Client: The target is an outer membrane protein of a cobalt-zinc-cadmium efflux system from Betaproteobacteria: MNKALDEQIATDLWLKTELVQAYEALSAVQNEIGVLRNEILPAARSAFEVTNKGYELGRFSFLEVLDAQRTLFQNQILHVRALANYQRLINEIERLIGRPLNRVLNQRTTNSSVVKDYEE

The starting design is a 68-residue minibinder: MEDFIKEMEEIIAEIKETNNPEIKKEFIKIAKSYLKMYIKKFGGSDDKEVLLKFLEFFFILDDLLEEI

Here is the predicted structure of the unmutated complex.
Amino acid sequence: MNKALDEQIATDLWLKTELVQAYEALSAVQNEIGVLRNEILPAARSAFEVTNKGYELGRFSFLEVLDAQRTLFQNQILHVRALANYQRLINEIERLIGRPLNRVLNQRTTNSSVVKDYEE
Amino acid sequence: MEDFIKEMEEIIAEIKETNNPEIKKEFIKIAKSYLKMYIKKFGGSDDKEVLLKFLEFFFILDDLLEEI
Repeated sequence: MNKALDEQIATDLWLKTELVQAYEALSAVQNEIGVLRNEILPAARSAFEVTNKGYELGRFSFLEVLDAQRTLFQNQILHVRALANYQRLINEIERLIGRPLNRVLNQRTTNSSVVKDYEE
Repeated sequence: MEDFIKEMEEIIAEIKETNNPEIKKEFIKIAKSYLKMYIKKFGGSDDKEVLLKFLEFFFILDDLLEEI
């Protein structure tokens, strides 16, 4: 009897520890998504636009435009990777608790404006 | 140029390894947009081998999208 109770307590503690770790990772990824969406991507788009305009006016080289475009692309990829990591962590939490969290990825983390933003 | 080709090959490999269809579609959209802008900037190039390479990337991305 005491051994079965001790094993249940250890299993519950293990599960709580795993959930806390997954939640902390989820919170970190959510913050990363926010920083990319609200700070990094707008800045990278603005830098590309300024550099491209300066190229048209003869003030910047074509290589500088390509560098700015590459930076924008790389940050767009980081944003999608963060969204994928968010979904992976949600799936992990759902596995640990044995049921869905009733979340819709398209409503929070797969912002369709990502596509619009990198075409500008 | 060589950096762009490497970047396209790397993202195509990542797309092939991606199982979530919505994430896969987003990677494809980003890759196609990057390719489209690069073609727009180099579309007046006399180097037909470069343009053919870019077109090959575009067909690969379209095939991957259709598999979703």

Where do they meet?

Consultant: The binder's second helix lies along a helical, largely hydrophobic target surface that includes F62, L66, F73, I77 and V80. Its first helix reaches the target's R70 and R81. Every structure and binding effect here is a computed prediction, not a measurement. Each variant is compared with the template, the best design so far.

Client: Would D3N in the binder be expected to raise or lower binding?

Consultant: Neither, most likely. Aspartate and asparagine both just graze the target's R70, so the charge seems to matter little in this arrangement.

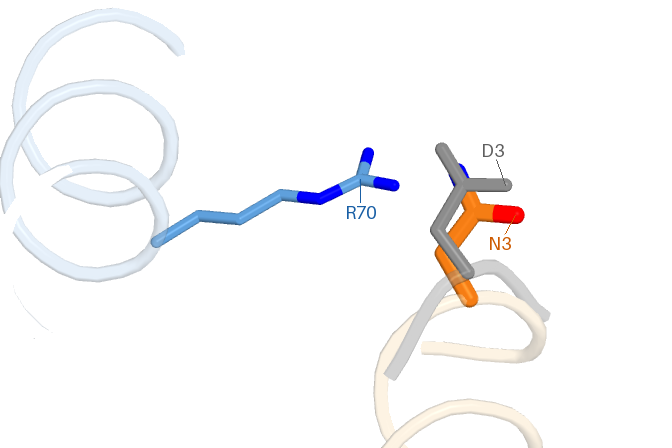
D3N beside target R70, with old side chains gray, new ones orange and target residues blue. Each close-up shows one of several predicted models, with close polar atoms joined by dashes; the text goes by what most predictions agree on, which may be fewer bonds.

Client: Would you expect F27Y with S33H to help engagement?

Consultant: No, they should hinder it, and no reliable pose emerges. In the template, F27 rests on the target's I77, V80 and R81, and S33 on its Y118. A hydroxyl may suit that greasy patch poorly, but either swap could be responsible.

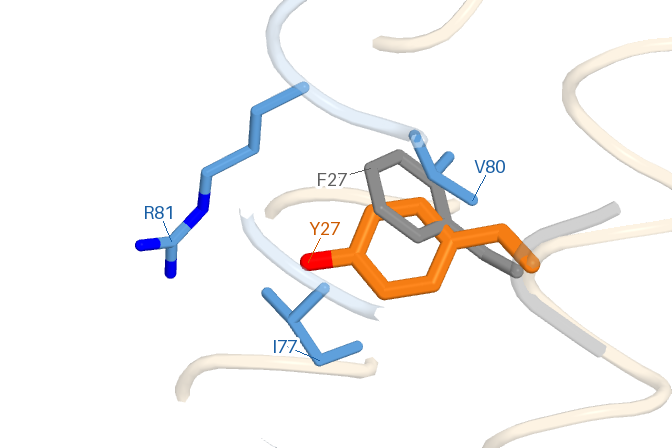
F27Y with target I77, V80 and R81.

Client: Any binding penalty from E7D?

Consultant: None; a bonus is predicted. The shorter acid keeps its salt bridge to the target's R70 and trades a hydrogen bond with Q74 for packing on F73. Binder D3 and M37 also settle against target R70 and Q69, respectively, suggesting a closer fit. This becomes the template.

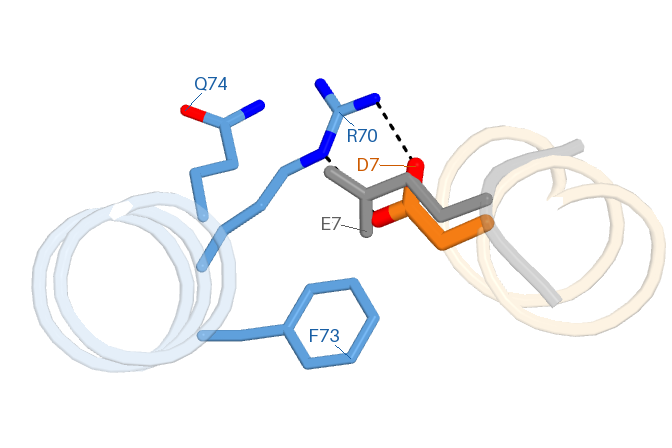
E7D with target R70, F73 and Q74.

Client: Should K29F, I30E, S33T and Y38A raise or lower binding?

Consultant: Lower it sharply, by prediction, with no dependable pose. I30E puts a charge where isoleucine meets the target's F73, Q76, I77 and V80, while Y38A removes a ring from its L66 and Q69. Burying an acid is a plausible cause, though untested alone.

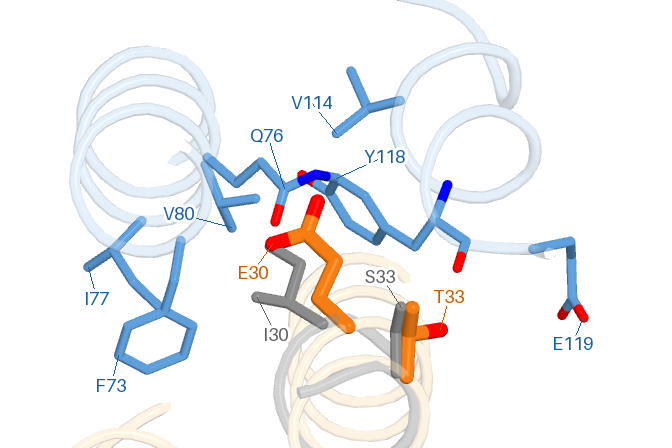
I30E and S33T overlaid on the template's pose, near target F73, I77, V80 and Y118.

Client: Would I30V with Y38L help?

Consultant: Yes, they should. Valine keeps the target's F73, Q76 and I77 but loses V80, and leucine only brushes L66. Meanwhile binder F4 gains target L66, and binder K41 gains V65 and L66. Smaller hydrophobic side chains may let their neighbours approach. Both swaps carry forward.

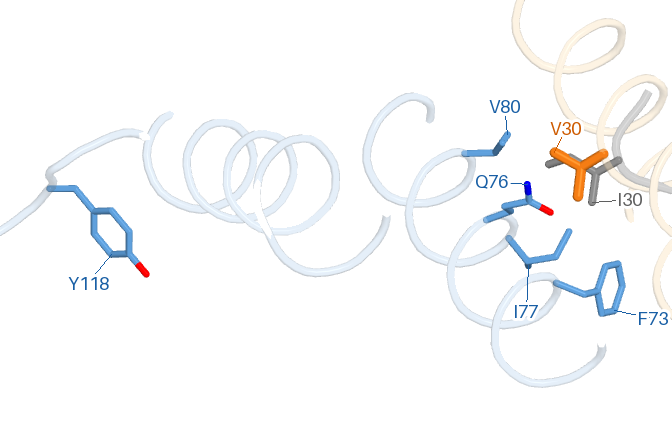
I30V with target F73, Q76, I77 and V80.

Client: Any penalty from F4Q, I11L, Y34G and M37T?

Consultant: Yes, a large predicted one, and the pose becomes uncertain. All these positions touch the target in the template. Y34G is a suspect, since it strips a ring from the target's Q69, R70 and F73, and glycine tends to loosen helices.

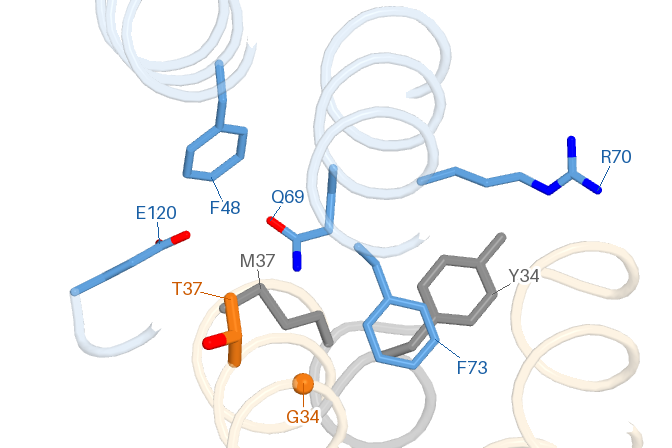
Y34G and M37T with target F48, Q69, R70 and F73.

Client: Which way would D3N, I23K, M37H and K41N move binding?

Consultant: Far down, most likely. The binder adopts another pose, where none of these residues holds a steady contact. Gone are I23's packing on the target's L83 and A84, and K41's hydrogen bond to N52 and packing around F62. Losing nonpolar surface at both ends of the helix may explain it.

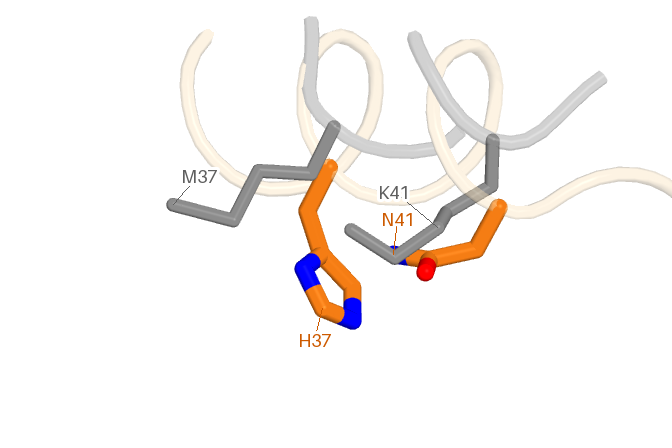
K41N and M37H, with the template laid onto the variant's pose and no target residue near enough to draw.

Client: Would E26Q, F27Y, V30G and M37Q help engagement?

Consultant: No, they should hinder it badly, leaving no trustworthy pose. V30G removes the side chain facing the target's F73, Q76 and I77, and F27Y again adds polarity nearby. The blame can't be divided.

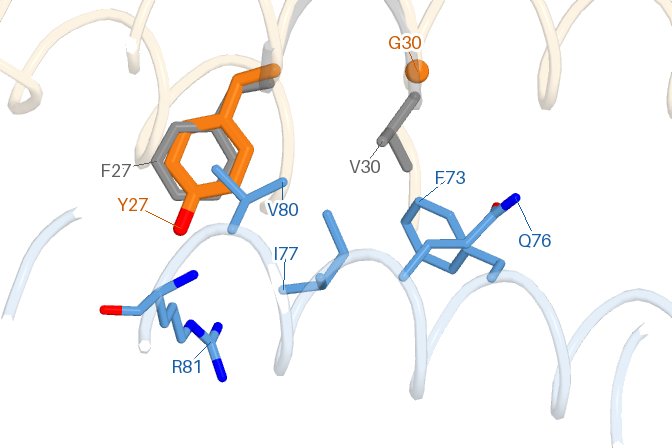
V30G and F27Y overlaid on the template's pose, near target F73, I77, V80 and R81.

Client: Any penalty from N20D, M37T, K41L and D46G?

Consultant: None; the prediction improves. L41 gives up lysine's hydrogen bond to the target's N52 but keeps Y55, F62, V65 and L66, a patch that plausibly prefers an uncharged partner. T37 retains target F48 and Q69, while the loop swaps make little or no contact. The whole set joins the template.

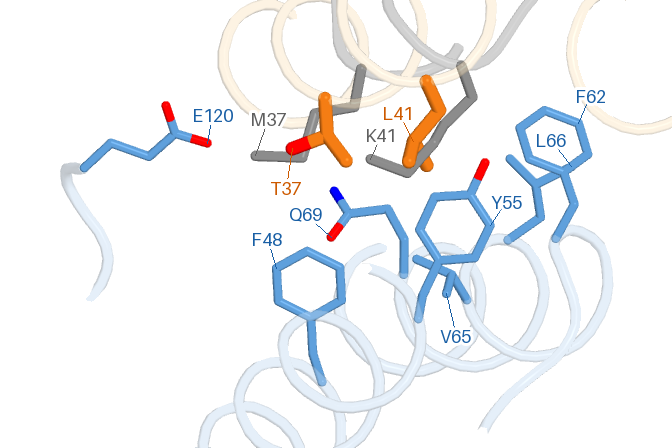
K41L and M37T with target F48, Y55, F62, V65, L66 and Q69.

Client: Should F4Q, S45A, L51E and D62N raise or lower binding?

Consultant: Raise it, most likely. Q4 largely lets go of the target's L66 and R70, A45 skims its F62, and binder positions 51 and 62 make no steady contact. Binder Y34 gains a backbone hydrogen bond to target Q69, which L38 now also meets, while L41 loses L66. These shifts don't clearly explain the gain. All the swaps are kept.

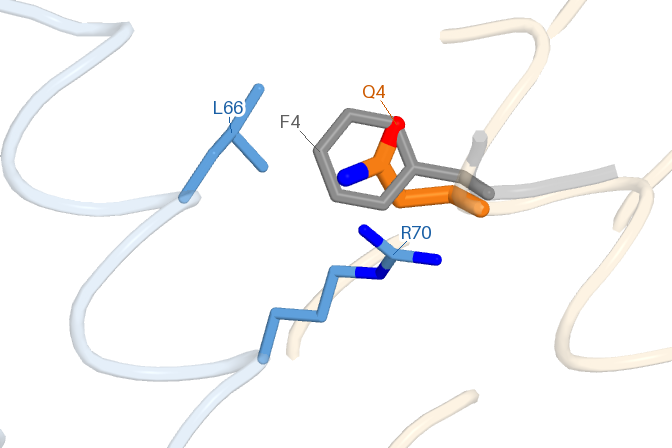
F4Q with target L66 and R70.

Client: Would D3W, D7Y, I11R and D20L help?

Consultant: No, they should hinder engagement. The template's D3 and D7 both form salt bridges with the target's R70, and the aromatics forfeit them. R11 still meets target F73 and I77 but brings positive charge near R81. New packing, such as L20 on target Q87, apparently can't compensate.

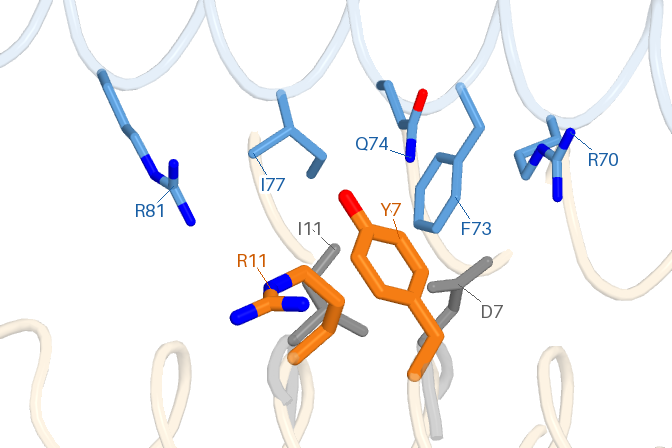
I11R and D7Y with target R70, F73, Q74, I77 and R81.

Client: Any penalty from I23V with E26D?

Consultant: None is predicted, and no bonus either. V23 keeps the target's A84 but loses L83, while D26 keeps V80 and adds a salt bridge to R108. The effects may cancel, and the template stands.

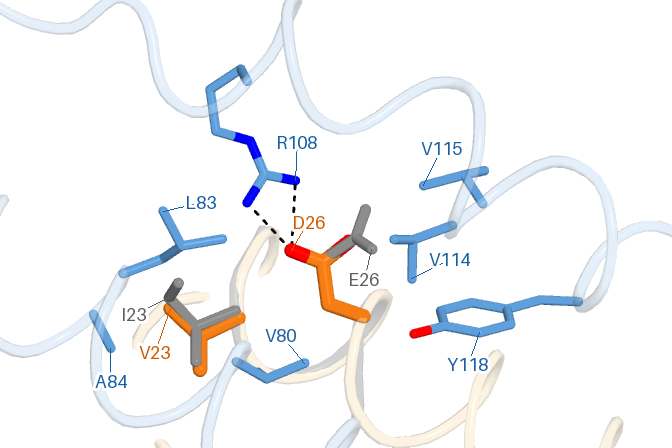
E26D and I23V with target V80, L83, A84 and R108.

Client: Which way would V30T, L38F, L41M and F42L move binding?

Consultant: Down, most likely. T30 places a hydroxyl by the target's F73 and I77 and loses Y118. M41 trades target Y55 for L66, F38 trades Q69 for L66, and L42 leaves L66 and scarcely reaches F62. Shape may matter here as well as hydrophobicity.

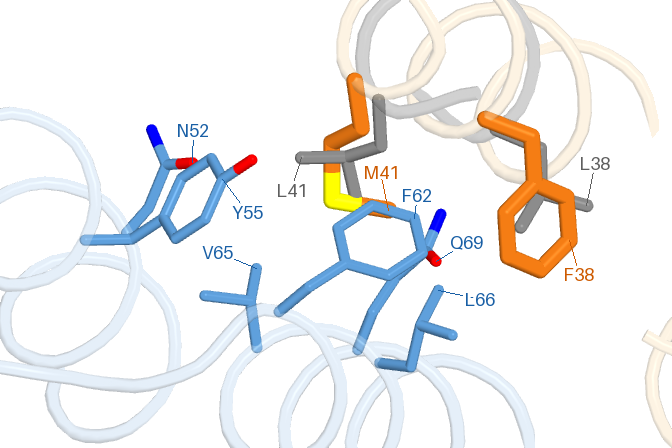
L41M and L38F with target Y55, F62, V65, L66 and Q69.

Client: Would I23K alone help?

Consultant: No, it should hinder engagement. Lysine still lies against the target's L83 and A84, so the cost probably comes from setting a flexible, charged side chain on a nonpolar surface.

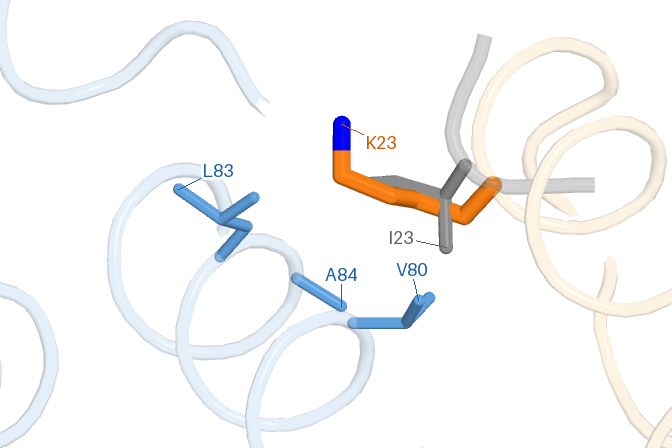
I23K with target V80, L83 and A84.

Client: Any penalty from D3N, E26P, F27V and Y34G?

Consultant: Yes, one is predicted. D3N now costs a salt bridge to the target's R70. V27 hardly reaches target I77 and V80, and G34 loses the hydrogen bond and most packing at Q69 and F73. P26 adds target N111 and V115, but proline may strain the helix.

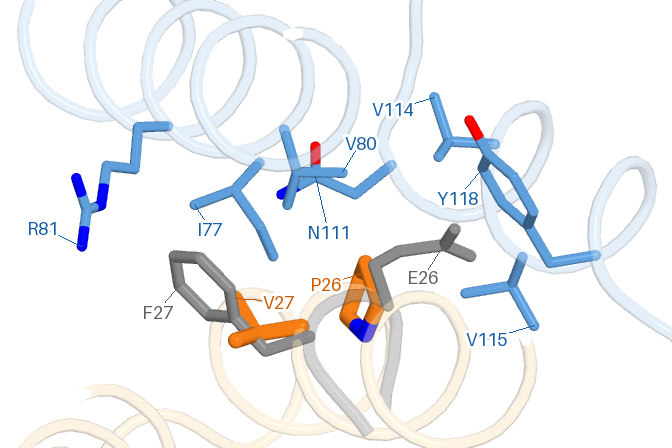
E26P and F27V with target I77, V80, R81, N111 and V115.

Client: Should K40N with A45Y raise or lower binding?

Consultant: Neither, most likely. N40 drops a faint contact with the target's E56, and Y45 packs against its F62. Extra contact at this edge seems to earn little, so the template stays.

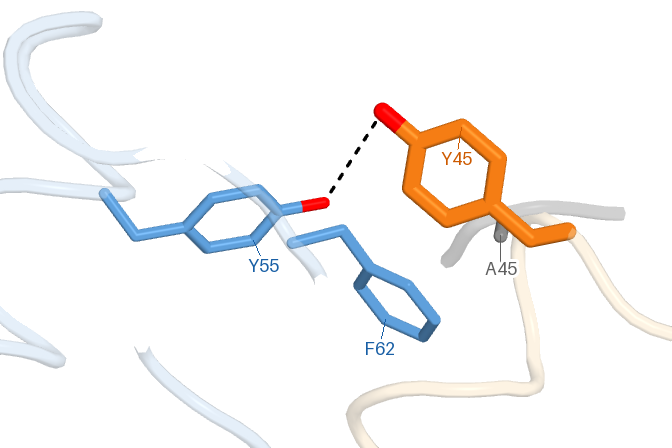
A45Y with target Y55 and F62.

Client: Would E14D, V30A, L41A and A45N help?

Consultant: No, they should hinder engagement severely, and no convincing pose remains. Alanines offer less to the target's F73 and F62 patches, and E14D shortens the acid that pairs with its R81. Any of these could contribute.

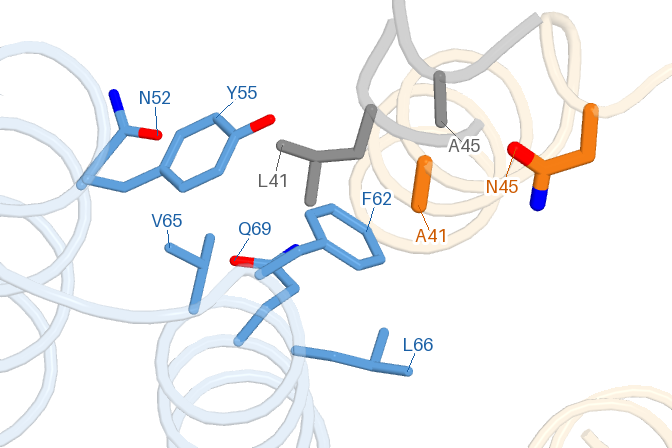
L41A and A45N with target Y55, F62, V65 and L66.

Client: Any penalty from F27P with L41R?

Consultant: Yes, a heavy predicted one, with the pose unresolved. Proline replaces the ring on the target's I77, V80 and R81 and may kink the helix. Arginine returns charge to the patch at target Y55, F62 and V65.

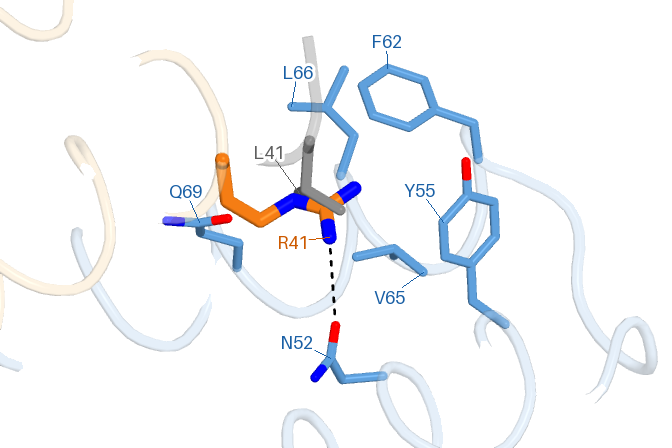
L41R with target Y55, F62, V65 and L66.

Client: Which design comes out best?

Consultant: The one carrying F4Q, E7D, N20D, I30V, M37T, Y38L, K41L, S45A, D46G, L51E and D62N. It is predicted to bind far better than the start, with a confidently modelled interface: MEDQIKDMEEIIAEIKETNDPEIKKEFIKVAKSYLKTLIKLFGGAGDKEVELKFLEFFFILNDLLEEI

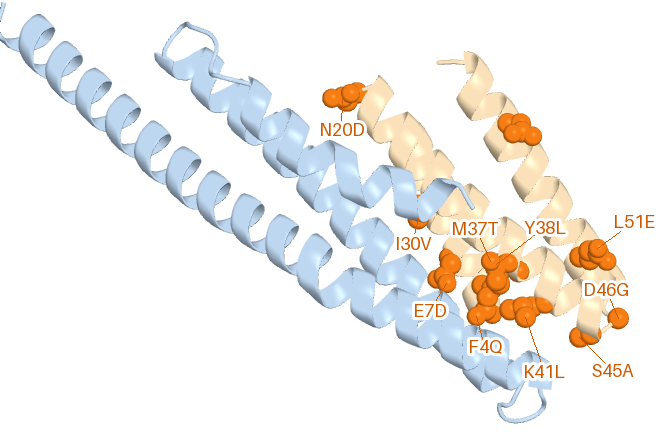
The final complex, with the target pale blue, the binder pale orange and side chains changed from the start as orange spheres.

Client: So what does this target want?

Consultant: The predictions favor a hydrophobic stripe along the binder's second helix. I23 covers the target's L83 and A84, while F27, V30 and Y34 follow its surface from V80 past F73 to Q69. Binder T37 and L38 fit compactly by target Q69, and L41 and F42 cover the patch around target F62.

On the first helix, they favor I11 against the target's F73 and I77, and acids facing its arginines: D3 and D7 for R70, and E14 for R81. Only E7D is shown to improve the prediction on its own.

They disfavor lysine at binder position 23 and, on evidence from combined swaps, charge at 11, 30 or 41, loss of the rings at 27, 34 or 42, and glycine or proline in the contact helix.